Researcher: How does a binder cover a surface where small nonpolar side chains lie among arginines, aspartates and exposed backbone? That is the problem at this site on an HTH marR-type domain-containing protein from Actinomycetes.

The target sequence is: MNTAFGSRLGRTLGNDALMTTAQRRRSARTEGPTADQIEAVSRASRALVGIAASSIASVVDDVTVPQWRVLVMVDTRGPLNLAAVAAGLDVNPSNASRICDRLIKAGWLDRRESPTDRRNITLSLTADGRRLVTKVVRHRRRAITKALRGMAPRDRELVATAFDQFAAACGEPAEDAVSLIWPGGW

The starting design, a 63-residue minibinder, is: SEEELDEEEKYDYYQLVKALASFLIEWGEMSEEDAEKLLSRIKNSNLEEARKLASDFLKKYFQ

Co-folded model of the target and the binder:
């Protein structure tokens, strides 16, 4: 019956026996997150995924997934040539050209030849294309605004600060299916 | 080719549904069996059917 108490204390004390004063100060700063902290963030992430998924549902009947990726890419980076679109989608230039042609035919995208090199085309959003992207961004902003209005004003600043820090710790999300959910974030 | 483009576009729908379904499973809102059935249907469909299946899924779980 002597192992249970000793095991808990021994594990903790065993590591301390090897630490210097400087290591102890660094170790206190590097202790891991609690289960309660992890669960709280996990619950919040569910709400964020729901907001993002609902936003993309508003346009999924209008454009295909790679078409949507092109529209967001052009909105975020400004006018792009076809090579840049192909690189951003990770597809060959022939497939990028076909996607862009479908978007042009649908009235979402404009094509212009470069004034200095006719072989180099520039793709930009039409007014309708910009309106479609804006619709998703506006949907997302409304959902976030509604959630924040349910909080006391002081708590909104705490959430904003915490989410800024968490986003920085997470880094850039992958440029695949997730980029469809969260336009303007790459 | 147009067929190659359609397959690439269908794959993007497959990946979108797979990612969201994995979250729904984790949260207990969708069974693994239902997710596997849906993903199999998308994989074995044409692009138009895949778009409809993905749209219906998004509306069912996120609207």
């Amino acid at each position: 019956m002597n192992t249970a108490f000793g095991s808990r204390l021994g594990r903790t004390l065993g590591n301390d026996a090897l630490m210097t004063t400087a290591q102890r100060r660094r170790s206190a700063r590097t202790e891991g997150p609690t289960a309660d902290q992890i669960e709280a963030v996990s619950r919040a992430s569910r709400a964020l995924v729901g907001i993002a998924a609902s936003s993309i549902a508003s346009v999924v009947d209008d454009v295909t997934v790679p078409q949507w990726r092109v529209l967001v890419m052009v909105d975020t980076r400004g006018p792009l040539n076809l090579a840049a679109v192909a690189a951003g989608l990770d597809v060959n230039p022939s497939n990028a050209s076909r996607i862009c042609d479908r978007l042009i035919k649908a009235g979402w995208l404009d094509r212009r030849e470069s004034p200095t090199d006719r072989r180099n085309i520039t793709l930009s959003l039409t007014a309708d294309g910009r309106r479609l992207v804006t619709k998703v961004v506006r949907h997302r902003r409304r959902a976030i605004t509604k959630a924040l209005r349910g909080m006391a004003p002081r708590d909104r600043e705490l959430v904003a600060t915490a989410f800024d820090q968490f986003a920085a710790a997470c880094g850039e999300p992958a440029e695949d299916a997730v980029s469809l959910i969260w336009p303007g974030g790459w | 080719s147009e067929e190659e483009l359609d397959e690439e576009e269908k794959y993007d729908y497959y990946q979108l549904v797979k990612a969201l379904a994995s979250f729904l499973i984790e949260w207990g809102e969708m069974s693994e069996e239902d997710a596997e059935k849906l993903l199999s249907r998308i994989k074995n469909s044409n692009l138009e059917e895949a778009r409809k299946l993905a749209s219906d899924f998004l509306k069912k779980y996120f609207q």

Modeller: All structures and effects on binding here are computed, not measured. The binder's first helix runs from target Arg98 and Arg102, past Thr64, Val65 and Pro66, to Arg46 and Val49. Its third helix lies along the target stretch from Gly50 to Asp61. Each variant is compared with the template, meaning the best design so far.

Researcher: What does the change D6Q do in the binder's first helix?

Modeller: It is predicted to be harmless, with no gain, so the template keeps Asp6. The aspartate forms a salt bridge with target Arg102, whereas neutral glutamine finds no lasting partner, and binder Glu9 stops resting against target Thr64. The bridge may be dispensable because binder Glu2 and Glu9 also pair with that arginine.

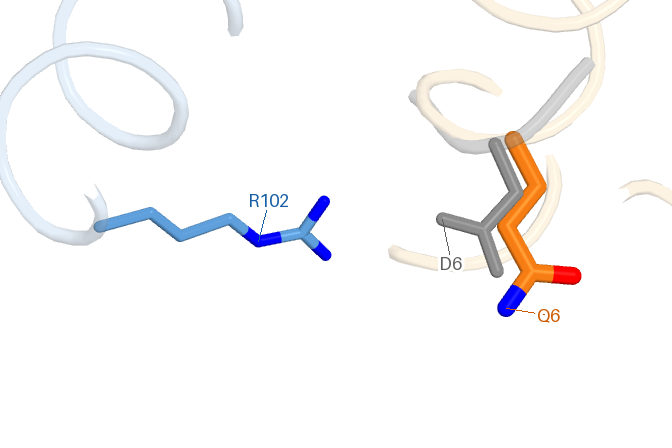
D6Q beside target Arg102, with the old side chain in gray, the new one in orange and the target in blue. These views use one predicted model apiece and draw its polar contacts as dashes; the text counts only contacts that most of the models share.

Researcher: And W27D, at the other end of that helix?

Modeller: The modelled interaction stays about level, and Trp27 remains. Its ring lies against target Arg46 and Val49, while aspartate makes a salt bridge to Arg46. That arginine also picks up binder Phe23 and Glu26 but loses Glu29, so gains and losses plausibly cancel.

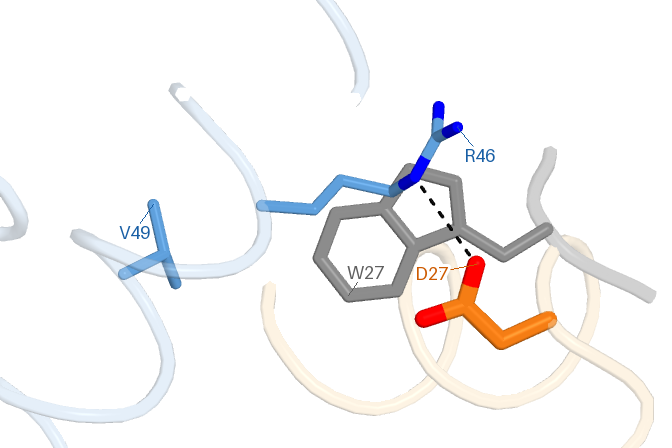
W27D with target Arg46 and Val49.

Researcher: What happens when L5V and Y13T in the first helix come together with R51Q in the third?

Modeller: The combination is predicted to be advantageous, and all three enter the template. Binder Val5 keeps leucine's contacts with target Asn95, Arg98 and Arg102, though here it misses Ile99. Binder Thr13 only grazes target Val65 and Pro66, where tyrosine lay against Thr64 and Val65 and hydrogen-bonded to the Val63 backbone. At binder position 51, the hydrogen bonding moves from the backbone of target Asp61 to that of Val60 and Val63, and contact with Thr64 persists.

Elsewhere, binder Glu4 meets target Asn95, while binder Glu9 reaches target Ile99 and hydrogen-bonds to Gln67. No single change can be given the credit.

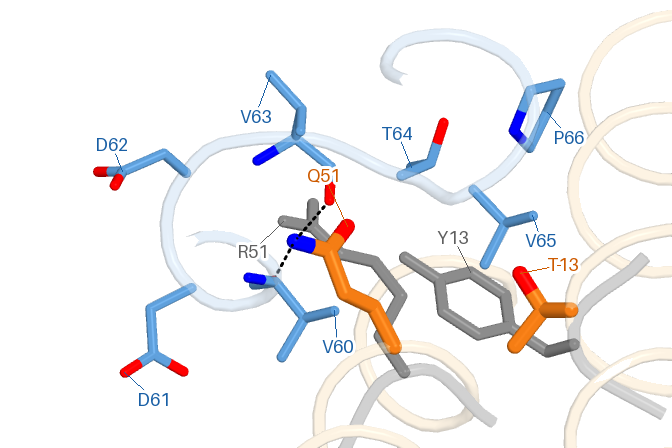
R51Q and Y13T with the target segment from Val60 to Pro66.

Researcher: Staying at position 13, how does T13F fare?

Modeller: The modelled interaction gets stronger, and Phe13 is carried forward. Where threonine hardly reached the target, the phenyl ring settles against its Val60, Thr64 and Val65. Covering this largely nonpolar patch seems to outweigh the losses: binder Glu4 and Glu9 no longer lean on target Asn95 and Ile99, respectively, and binder Asp12 loses a salt bridge to target Arg69.

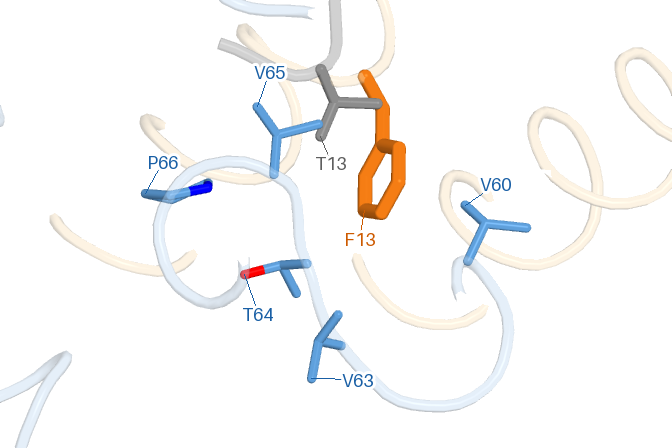
T13F with target Val60, Thr64, Val65 and their neighbours.

Researcher: What about F62H, near the end of the third helix?

Modeller: That is predicted to be severely damaging, so Phe62 stays. Phenylalanine covers target Gly50 and Ala53, and its backbone hydrogen-bonds to Ser54. Histidine merely rests against Ser54. Glycine and alanine leave a shallow, nonpolar surface on a helix, which probably suits a phenyl ring much better than a smaller, more polar imidazole.

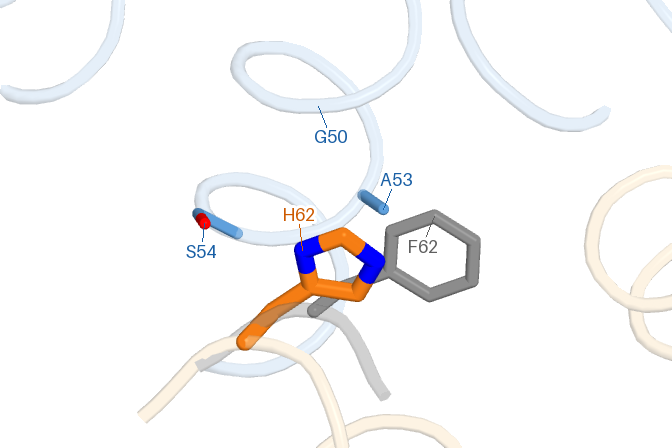
F62H with target Gly50, Ala53 and Ser54.

Researcher: F23Y adds a hydroxyl in the first helix. What follows?

Modeller: It is predicted to be helpful, and Tyr23 joins the template. Both rings sit against target Val49, and no new hydrogen bond appears, so the contacts leave the gain unexplained.

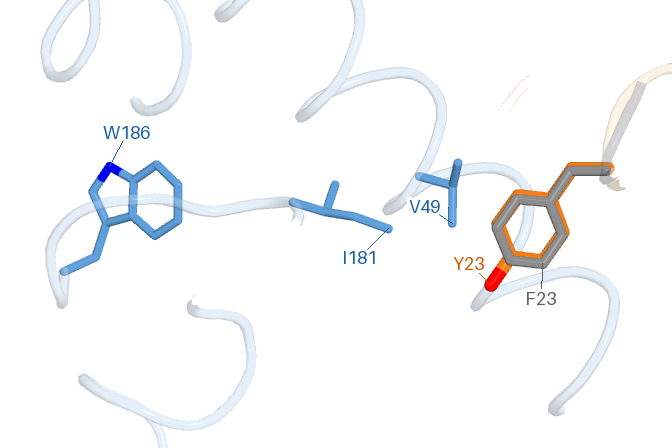
F23Y with target Val49, Ile181 and Trp186.

Researcher: And Y23I at the same position?

Modeller: With isoleucine the modelled interaction gets weaker, and Tyr23 is retained. Isoleucine only brushes target Val49, which both aromatic residues cover. Being hydrophobic is apparently insufficient here without the reach or flat face of a ring.

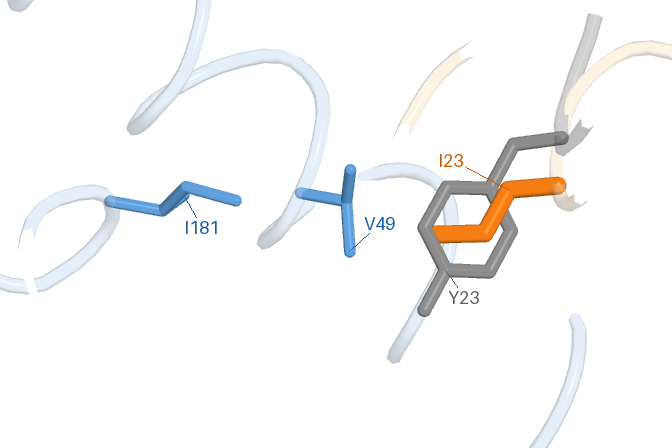
Y23I with target Val49 and Ile181.

Researcher: How does V5N turn out?

Modeller: It is predicted to be very harmful, and the template keeps Val5. In this template, valine nestles among target Asn95, Arg98, Ile99 and Arg102, while asparagine touches only Arg98. Binder Ser1 and Glu9 also lose their hydrogen bonds to target Asn95 and Gln67, respectively, and binder Glu2 no longer lies against target Arg98. Arginine has a hydrocarbon stem beneath its charged tip, so this spot likely favors a nonpolar side chain despite its polar surroundings.

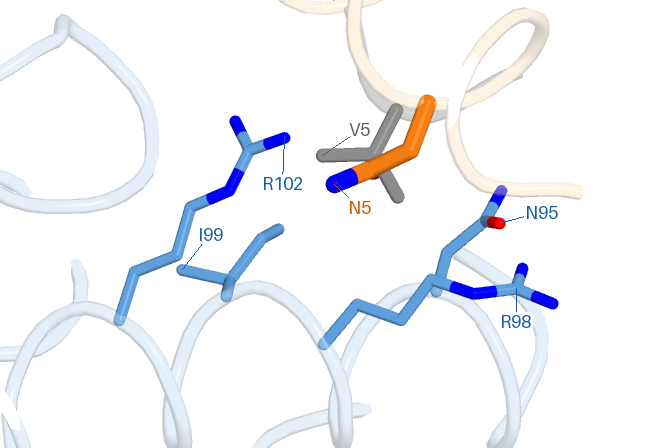
V5N with target Asn95, Arg98, Ile99 and Arg102.

Researcher: D12E lengthens an acid in the first helix by one methylene. What is the effect?

Modeller: The change is predicted to be advantageous, and Glu12 is adopted. Like aspartate, it lies against target Val65 and Pro66, but it also forms a salt bridge with Arg69. Aspartate lost that pairing when binder Phe13 came in, and the extra length presumably brings the charge back within range.

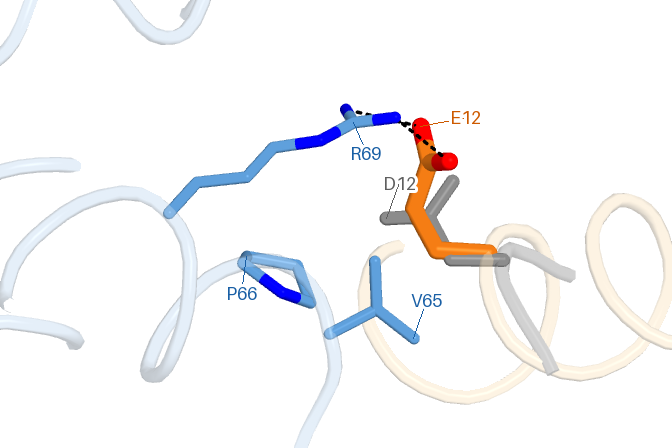
D12E with target Val65, Pro66 and Arg69.

Researcher: What does E9L do, one helical turn away?

Modeller: The modelled interaction gets much weaker, so Glu9 stays. Glutamate hydrogen-bonds to target Thr64 and Gln67, pairs with Arg102, and rests on Thr64 and Pro66. Leucine preserves only the packing. Target Asn95 also loses its hydrogen bonds to binder Ser1 and Glu4 while gaining Glu8 as a partner, and binder Val5 parts from target Ile99. The carboxylate appears to help organize this whole end of the interface.

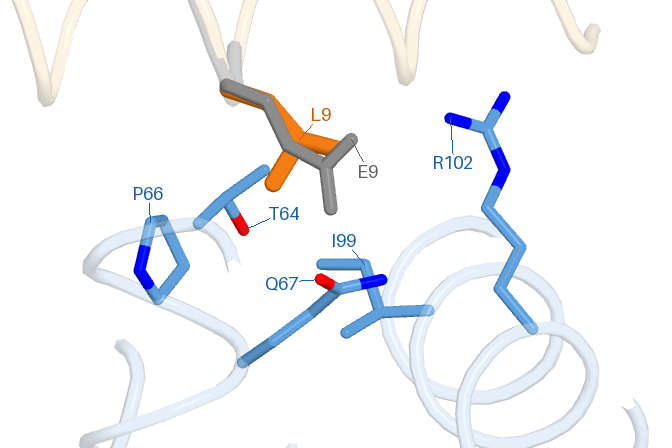
E9L with target Thr64, Pro66, Gln67, Ile99 and Arg102.

Researcher: And E4Q, near the start of that helix?

Modeller: It is predicted to be tolerated, without benefit, and the template is unchanged. Binder Glu4 hydrogen-bonds to target Asn95, which glutamine scarcely reaches. That suggests this bond at the edge of the interface contributes little.

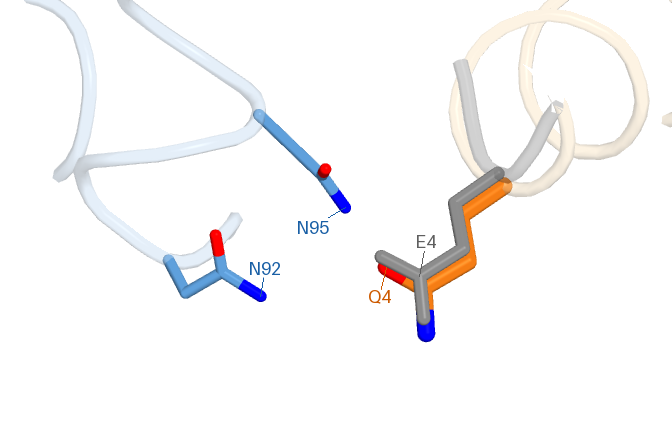
E4Q with target Asn92 and Asn95.

Researcher: Back at position 5, what comes of V5Y?

Modeller: This variant is predicted to be highly damaging, and Val5 remains. Tyrosine gains a hydrogen bond to target Ser94 and still meets Asn95 and Arg98, but gives up Ile99 and Arg102. Target Asn95 again trades binder Ser1 and Glu4 for Glu8, and binder Glu9 loses its bond to target Gln67. The ring is probably too bulky to sit where valine or leucine does without disturbing its neighbours.

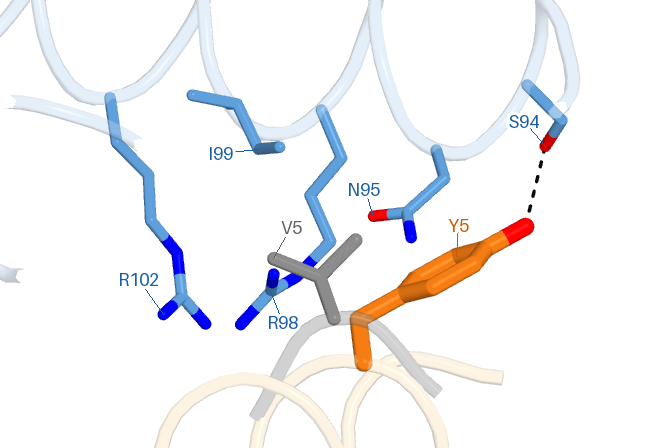
V5Y with target Ser94, Asn95, Arg98, Ile99 and Arg102.

Researcher: How about S55K in the third helix?

Modeller: Lysine there is predicted to be harmful, so Ser55 is kept. Serine hydrogen-bonds to target Asp61. Lysine lies along target Val60 and Asp61 and forms a salt bridge with the latter, but binder Lys59 loses its own bridge to that aspartate. The lysines seem to compete, so the new ion pair only replaces an existing one.

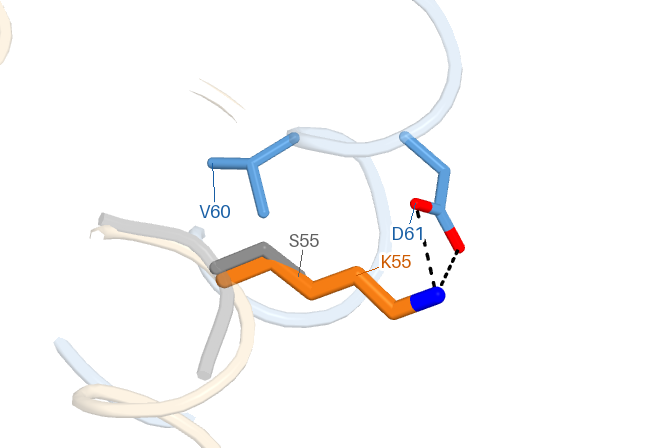
S55K with target Val60 and Asp61.

Researcher: What is the result of F13W?

Modeller: The modelled interaction weakens, leaving Phe13 in place. Tryptophan meets the same target residues, Val60, Thr64 and Val65, and binder Ser55 gains contact with Val60. These contacts do not explain the decline, though the larger ring may fit less comfortably.

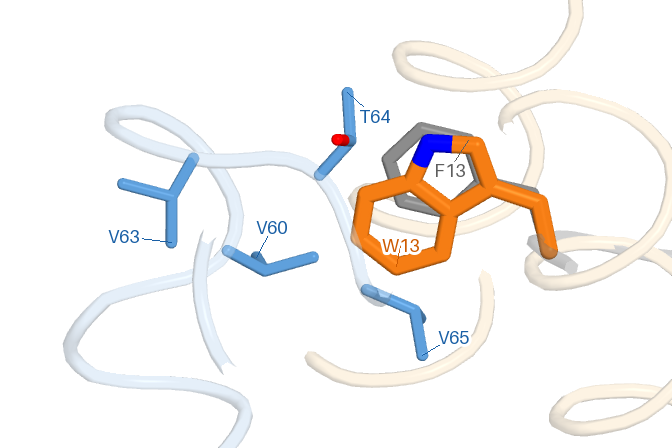
F13W with target Val60, Val63, Thr64 and Val65.

Researcher: Suppose S1A at the binder's N-terminus is combined with E9W in the first helix and L47D in the third?

Modeller: Together they are predicted to be very damaging, and none is kept. Binder Ala1 lacks the backbone hydrogen bond that serine made to target Asn95. Binder Trp9 spreads over target Thr64, Pro66, Ile99 and Arg102, but forfeits glutamate's hydrogen bonds and salt bridge. Binder Asp47 makes no lasting contact, where leucine skimmed target Thr64 and Arg102.

Binder Leu16 does reach target Trp186, but binder Glu2 loses its bridge to target Arg102, Glu4 its bond to target Asn95, and Val5 its contact with target Ile99. Given E9L, removing Glu9 is a likely contributor, although this variant cannot separate the causes.

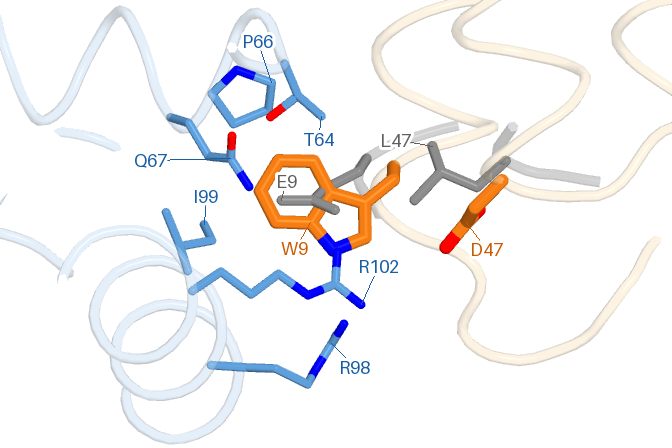
E9W and L47D with target Thr64, Pro66, Gln67, Arg98, Ile99 and Arg102.

Researcher: And W27D together with L47E and Q51Y?

Modeller: The modelled interaction gets far weaker, and the template stands. Binder Asp27 touches and pairs with target Arg46, which loses its bridge to binder Glu29, and tryptophan's contact with target Val49 is gone. Binder Glu47 loses leucine's faint contacts. Binder Tyr51 keeps glutamine's hydrogen bond to the backbone of target Val60 and presses on Val60 and Thr64, while binder Leu58 comes away from Val60. Since W27D alone was neutral in the starting design, suspicion falls on the third-helix changes or on the combination, but neither is isolated.

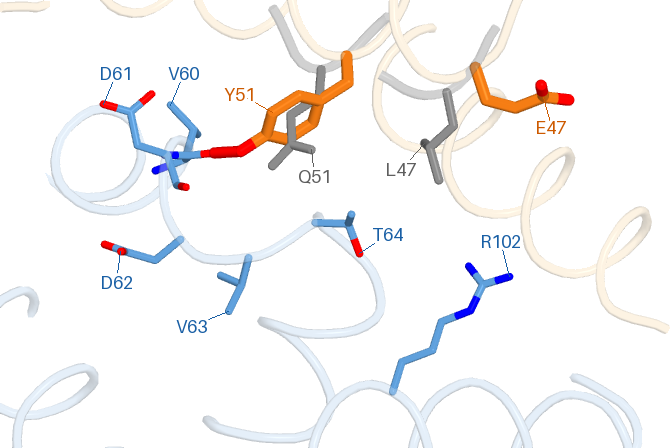
Q51Y and L47E with target Val60 through Thr64 and Arg102.

Researcher: Which design is best overall?

Modeller: The one carrying L5V, D12E, Y13F, F23Y and R51Q relative to the start. Its modelled interaction is much stronger than the starting design's, and its interface is predicted with confidence.

Its sequence is: SEEEVDEEEKYEFYQLVKALASYLIEWGEMSEEDAEKLLSRIKNSNLEEAQKLASDFLKKYFQ

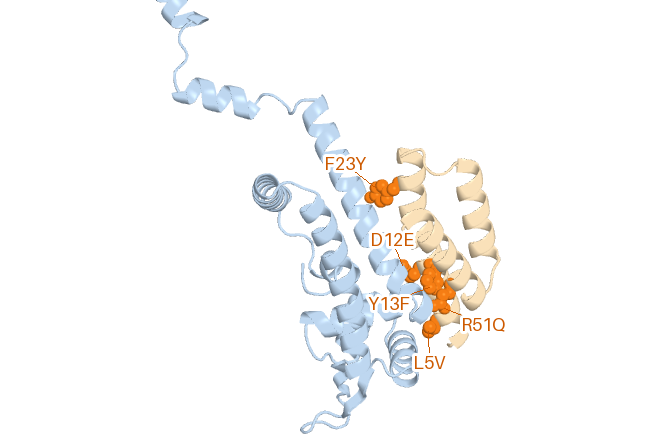
The whole final complex, with the target in pale blue, the binder in pale orange and the side chains that differ from the start as orange spheres.

Researcher: So what does this target want from a binder?

Modeller: The predictions favor nonpolar side chains sized to each patch. That means a compact valine at binder position 5 beside target Arg98 and Ile99, phenylalanine at 13 over target Val60 and Val65, an aromatic ring at 23, preferably tyrosine, on target Val49, and phenylalanine at 62 across target Gly50 and Ala53.

They also favor polar groups with the reach to meet their partners: binder Glu9 for target Thr64, Gln67 and Arg102, and binder Glu12 for target Arg69. Binder Ser55 and Lys59 share target Asp61, and binder Gln51 bonds to the nearby target backbone, though its own contribution is unresolved. Binder positions 4, 6 and 27 look more forgiving, at least for the changes tried.

The predictions argue against asparagine or a bulky ring at binder position 5, a hydrophobic replacement for Glu9, tryptophan at 13, isoleucine at 23, a competing lysine at 55 and histidine at 62. A new contact is a poor bargain in these models when it displaces an important one already there.